An exposed phenylalanine stood out from a strand of the target, a DUF5050 domain-containing protein from Flavobacteriaceae. Two helices of a 76-residue minibinder closed around its ring, and the interface continued across a surface rich in tyrosines. All structures and binding effects described here were computed, and none should be taken as an experimental finding.

Target sequence: MAISDIQEKGSFYYLYDEKGKKISSISNSYGELMGFSSEFFVLQKGSFYYTFDEDSKKINSISTSYGDFKNVSGNSFNLLKGSFIYTFDSNCKKISSRPAR

Starting binder: SEKLKALKKKAAKLEARAHALLKIVAEDEDAAEEVEPEVKAVVKQILKVFGEIDEEEAAEMSEEEQEELRRMMGGG

That ring, target Phe12, was surrounded by binder Leu22, Val25, Ala32, Glu36 and Val39. Each candidate carried one or more binder mutations and was compared with the reference, the best design up to that point.

## Candidate 1: Gly51Val

The Gly51Val variant was predicted to bind more strongly than the starting design. Glycine, in the second helix, had no steady partner, whereas valine rested against target Phe48, probably covering an exposed hydrophobic surface. This candidate became the reference.

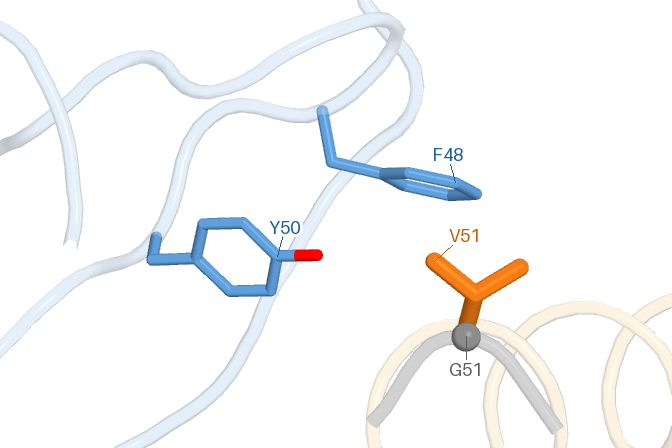
Gly51Val beside target Phe48 and Tyr50, with the old residue gray, the new one orange and the target's residues blue. Dashes in these pictures mark polar contacts in a single prediction; the text goes by what most predictions agree on, which may be fewer bonds.

## Candidate 2: Glu29Val

With Glu29Val, the modelled interaction was strongly disfavoured. Early in the second helix, the glutamate had formed salt bridges with target Lys9 and Lys22 and leaned on Tyr14. The variant could not be placed reliably, plausibly because valine offered the lysines no opposite charge.

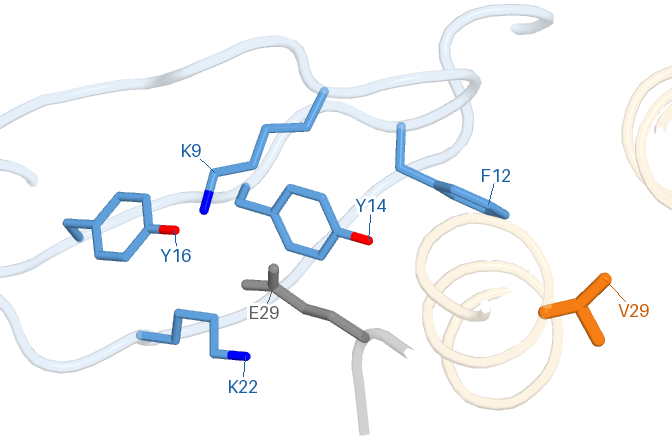
Glu29Val laid onto the reference pose, with target Lys9, Tyr14 and Lys22.

## Candidate 3: Gly76Glu

According to the prediction, Gly76Glu made the binder neither better nor worse at holding the target. The terminal glycine's backbone hydrogen bond to target Ser83 gave way to glancing contact with Ser83 and Phe84. The mutation was not kept.

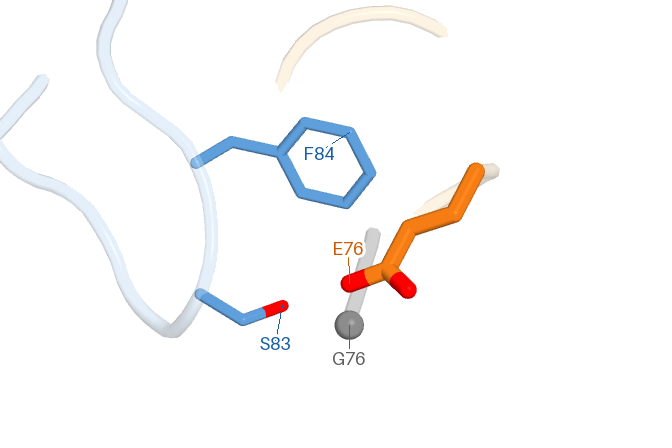
Gly76Glu near target Ser83 and Phe84, with the old binder laid onto the new pose.

## Candidate 4: Val51Leu

As a variant of the reference, Val51Leu was a weaker predicted binder. Leucine only grazed target Phe48, and a new contact between binder Glu29 and target Lys22 did not compensate. The shorter, β-branched valine apparently fitted the ring better, and it stayed.

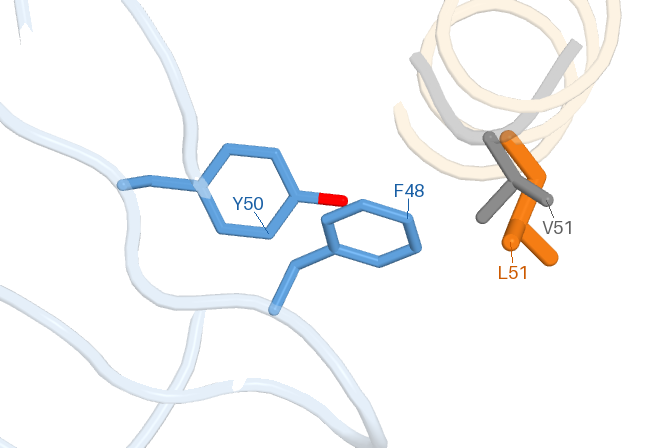
Val51Leu beside target Phe48 and Tyr50.

## Candidate 5: Leu22Tyr

Leu22Tyr left the binder's computed hold looser. In the first helix, leucine had touched target Phe12 and Ile26. Tyrosine lay along target Ser25, Ile26 and Ser27 and hydrogen-bonded to Tyr30, but both it and binder Glu36 lost contact with Phe12. Accommodating the hydroxyl may have drawn the new ring away from that phenylalanine.

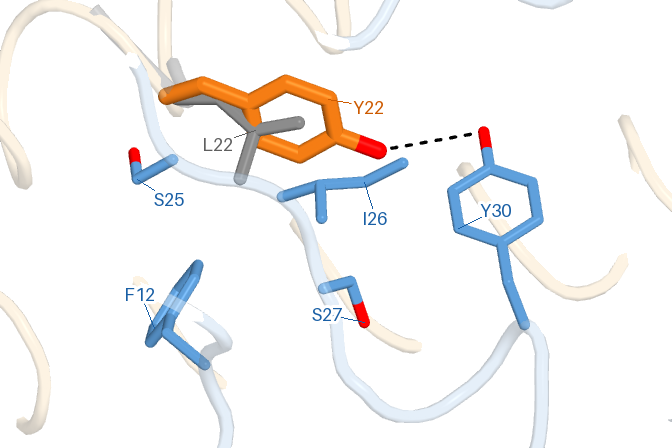
Leu22Tyr among target Phe12, Ser25, Ile26, Ser27 and Tyr30.

## Candidate 6: Gly76Phe

The Gly76Phe variant was expected to bind on par with the reference. The backbone hydrogen bond to target Ser83 disappeared and the ring found no lasting partner, suggesting that the binder's tip contributed little. Glycine was retained.

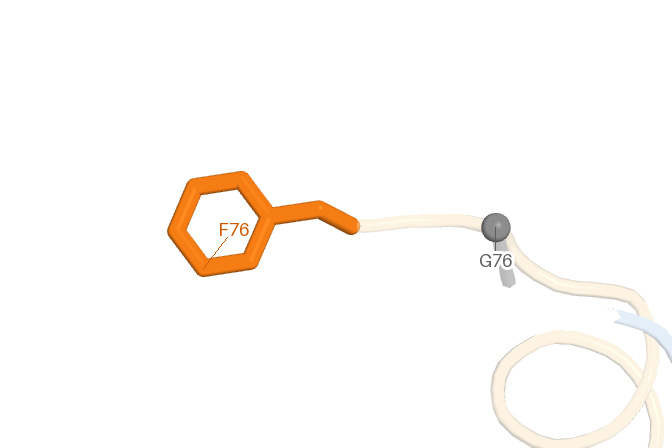
Gly76Phe, with the old binder laid onto the new pose and no target residue close enough to draw.

## Candidate 7: Glu29Leu

Under Glu29Leu, the predicted interaction was heavily disfavoured, and no dependable bound arrangement emerged. Leucine came closer to glutamate in size than valine had, but likewise could not pair with target Lys9 and Lys22. Lost charge was the likeliest common cause.

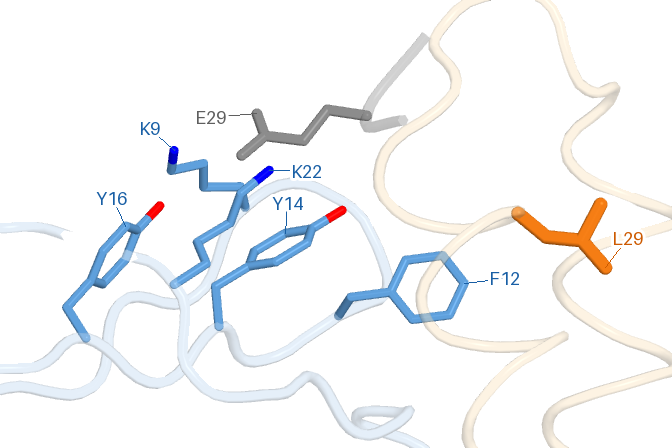
Glu29Leu laid onto the reference pose, with target Lys9, Tyr14 and Lys22.

## Candidate 8: Leu69Phe

In the model, Leu69Phe made the binder no better or worse at holding the target. The third-helix leucine had lain against target Tyr66, while phenylalanine made no persistent contact. That packing seemed dispensable, though the reference kept its leucine.

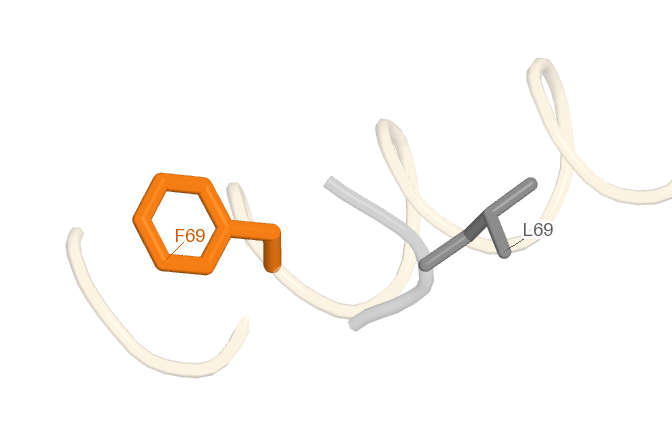
Leu69Phe, with the old binder laid onto the new pose and no target residue close enough to draw.

## Candidate 9: Val25Ser

Val25Ser was predicted to be a far weaker binder than the reference. Valine had nestled from the first helix against target Phe12 and Tyr14, and the variant had no trustworthy placement. Small, polar serine presumably could not supply the nonpolar surface those rings needed.

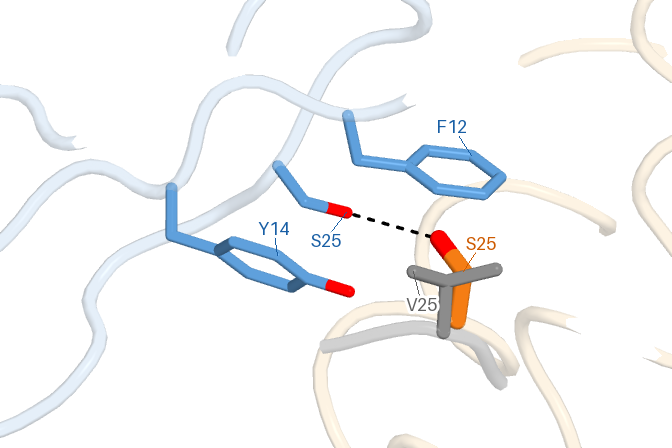
Val25Ser beside target Phe12, Tyr14 and Ser25.

## Candidate 10: Ala26Ile, Glu68Thr and Gly75Gln

Together, Ala26Ile, Glu68Thr and Gly75Gln left the modelled hold much looser and the binder's position uncertain. Ala26 had sat against target Ser24, with a backbone hydrogen bond to target Lys22. Glu68 had formed a salt bridge with target Lys94, and Gly75 had brushed target Gly82. Crowding by isoleucine or loss of the charge pair could have mattered, but no mutation was tested alone.

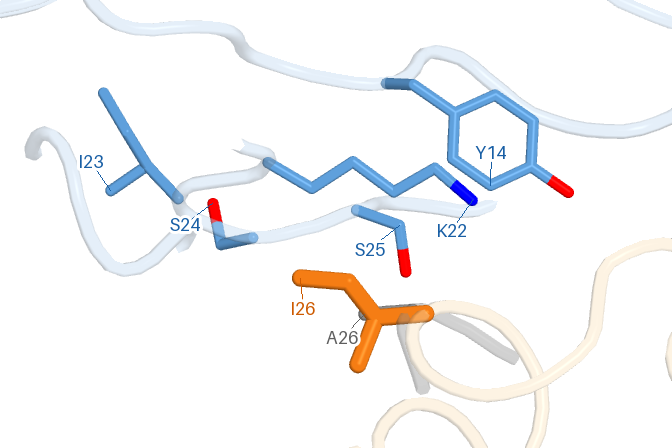
Ala26Ile near target Tyr14, Lys22 and Ser24.

## Candidate 11: Leu69Met

The Leu69Met variant was computed to bind about as well as the reference. Methionine, flexible and nonpolar, preserved leucine's contact with target Tyr66. The position again appeared tolerant, and the reference stood.

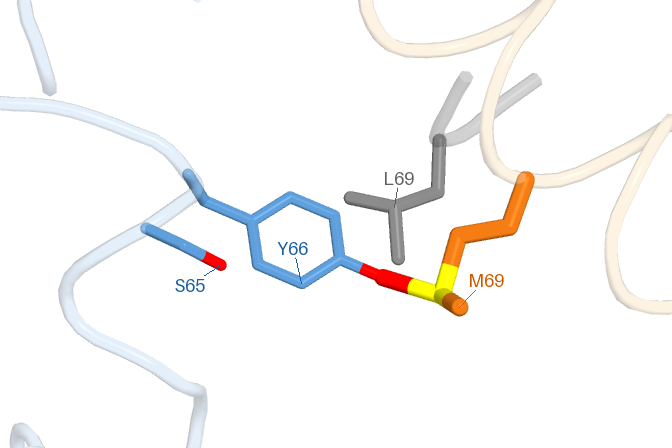
Leu69Met beside target Ser65 and Tyr66.

## Candidate 12: Asp54Tyr

With Asp54Tyr, interaction with the target was strongly disfavoured in the prediction. Late in the second helix, aspartate had touched target Phe48 and hydrogen-bonded to Ser61. The variant gave no reliable complex, so its contacts could not show whether added bulk, a lost bond or something else was responsible.

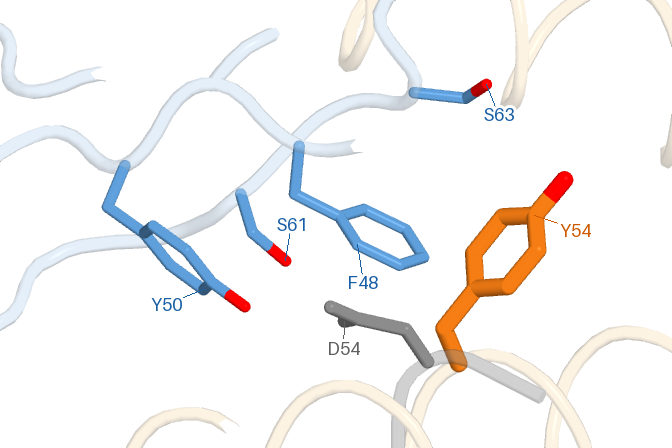
Asp54Tyr laid onto the reference pose, with target Phe48, Tyr50, Ser61 and Ser63.

## Candidate 13: Met73Asn

According to the prediction, Met73Asn left the binder about equally able to hold the target. Both side chains merely skimmed target Ser65 and Lys81 from the third helix, so there was probably little to lose. Methionine remained.

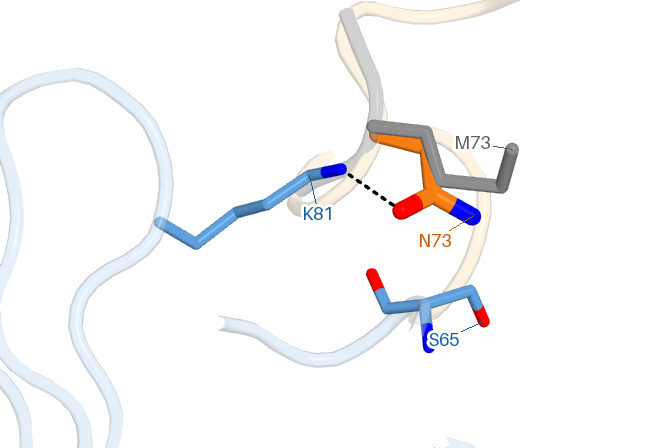
Met73Asn near target Ser65 and Lys81.

## Candidate 14: Glu33Arg, Val39Ala and Phe50Gln

The combination of Glu33Arg, Val39Ala and Phe50Gln was a much weaker predicted binder, with no well-defined bound position. Along the second helix, Glu33 had scarcely reached target Gly10 and Ser11, Val39 had met Phe12, and Phe50 had rested on target Tyr50 and Lys58. Removing hydrophobic surface at two patches was a plausible cause, although the three effects could not be separated.

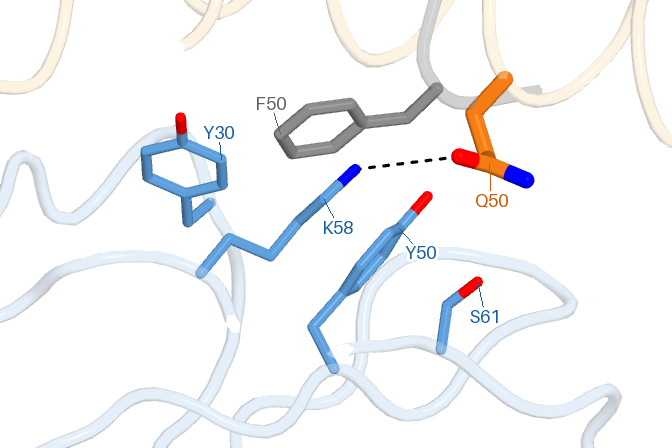
Phe50Gln among target Tyr30, Tyr50, Lys58 and Ser61.

## Candidate 15: Leu22Phe

Leu22Phe left the predicted hold tighter. Phenylalanine kept leucine's contacts with target Phe12 and Ile26 and the backbone hydrogen bond to Ser25, while adding packing against Ser25, Ser27 and Tyr30. Binder Glu36 exchanged its Phe12 contact for a hydrogen bond to target Ser11, just as with Leu22Tyr. The advantage over tyrosine therefore probably lay in a ring that extended its reach without leaving Phe12. This candidate became the reference.

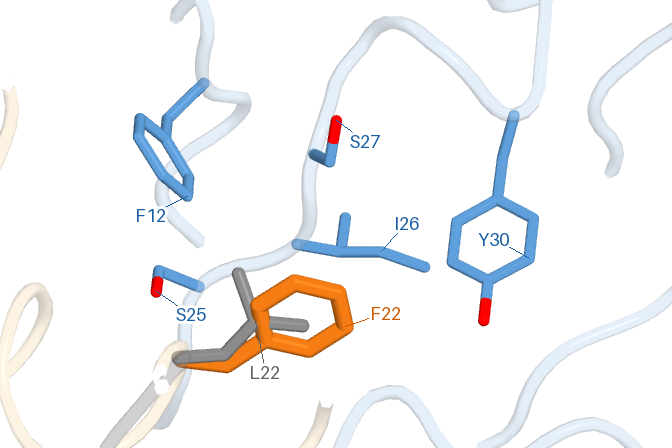
Leu22Phe among target Phe12, Ser25, Ile26, Ser27 and Tyr30.

## Candidate 16: Val25Phe

The Val25Phe variant was expected to bind far more weakly than the reference, and it could not be positioned with confidence. The space that valine filled beside target Phe12 and Tyr14 was probably too small for a ring. Taken with the serine result, this suggested a need for both modest size and nonpolar character.

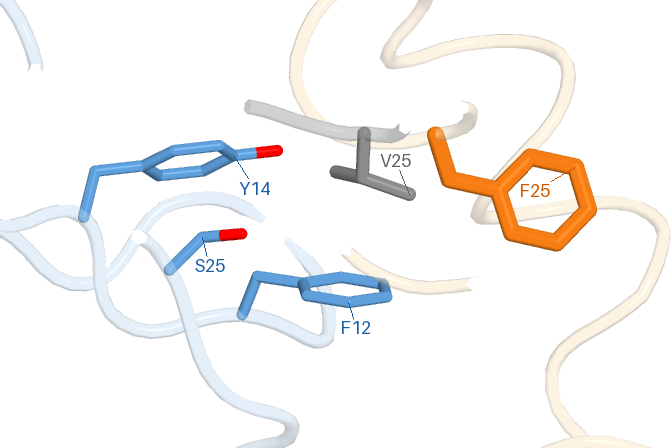
Val25Phe beside target Phe12, Tyr14 and Ser25.

## Candidate 17: Lys10Arg, Phe50Trp and Asp54Tyr

Under Lys10Arg, Phe50Trp and Asp54Tyr together, the modelled interaction was favoured, and all three were kept. Position 10, in the first helix, had no steady target contact before or after. The broader ring of Trp50 retained target Tyr50 and Lys58 and also reached Tyr30 and Phe52. Binder Tyr54 stayed against target Phe48 but lacked aspartate's hydrogen bond to Ser61.

The added aromatic packing may have helped, but no single mutation could be credited. Asp54Tyr alone had fared far worse in an earlier reference, so its effect apparently depended on the surrounding sequence in a way the contacts did not explain.

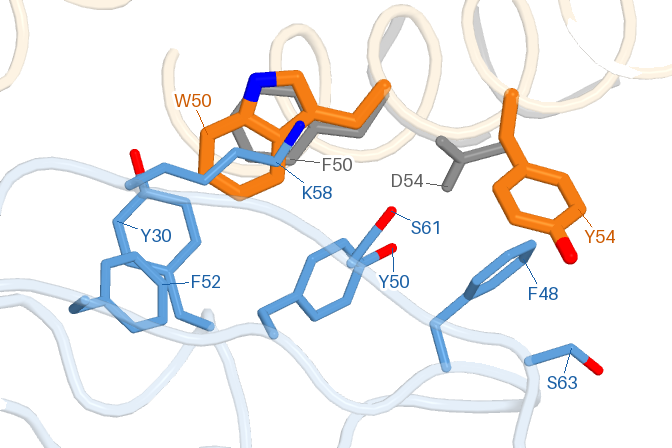
Phe50Trp and Asp54Tyr among target Tyr30, Phe48, Tyr50, Phe52, Lys58 and Ser61.

## The resulting design and the target's preferences

Candidate 17 was the best design overall. It carried Lys10Arg, Leu22Phe, Phe50Trp, Gly51Val and Asp54Tyr, and was predicted to bind far better than the starting design.

Final binder: SEKLKALKKRAAKLEARAHALFKIVAEDEDAAEEVEPEVKAVVKQILKVWVEIYEEEAAEMSEEEQEELRRMMGGG

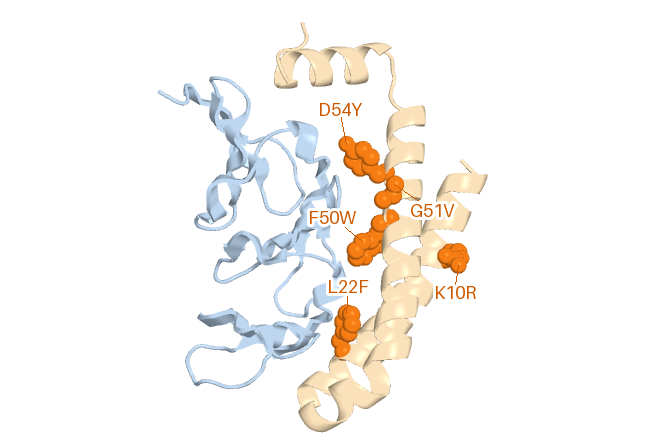
The final complex, with the target pale blue, the binder pale orange and the side chains that differ from the start as orange spheres.

The predictions favoured closely fitted nonpolar side chains on the target's aromatic rings, together with one well-placed negative charge. Around target Phe12 and Tyr14, that meant phenylalanine at binder position 22, compact valine at 25, and glutamate at 29 to pair with target Lys9 and Lys22. Farther along, they favoured valine at binder position 51 against target Phe48. Tryptophan at 50 and tyrosine at 54 were supported only as a set with Arg10.

The changes to avoid were nonpolar replacements at binder position 29, serine or a bulky ring at 25, tyrosine at 22, leucine at 51 and tyrosine at 54 on its own. Enlarging Ala26 or trimming the hydrophobic residues at 39 and 50 was suspect, though tested only in combinations. The mutations tried at 69, 73 and 76 made little predicted difference, suggesting that the first two helices carried most of the interface.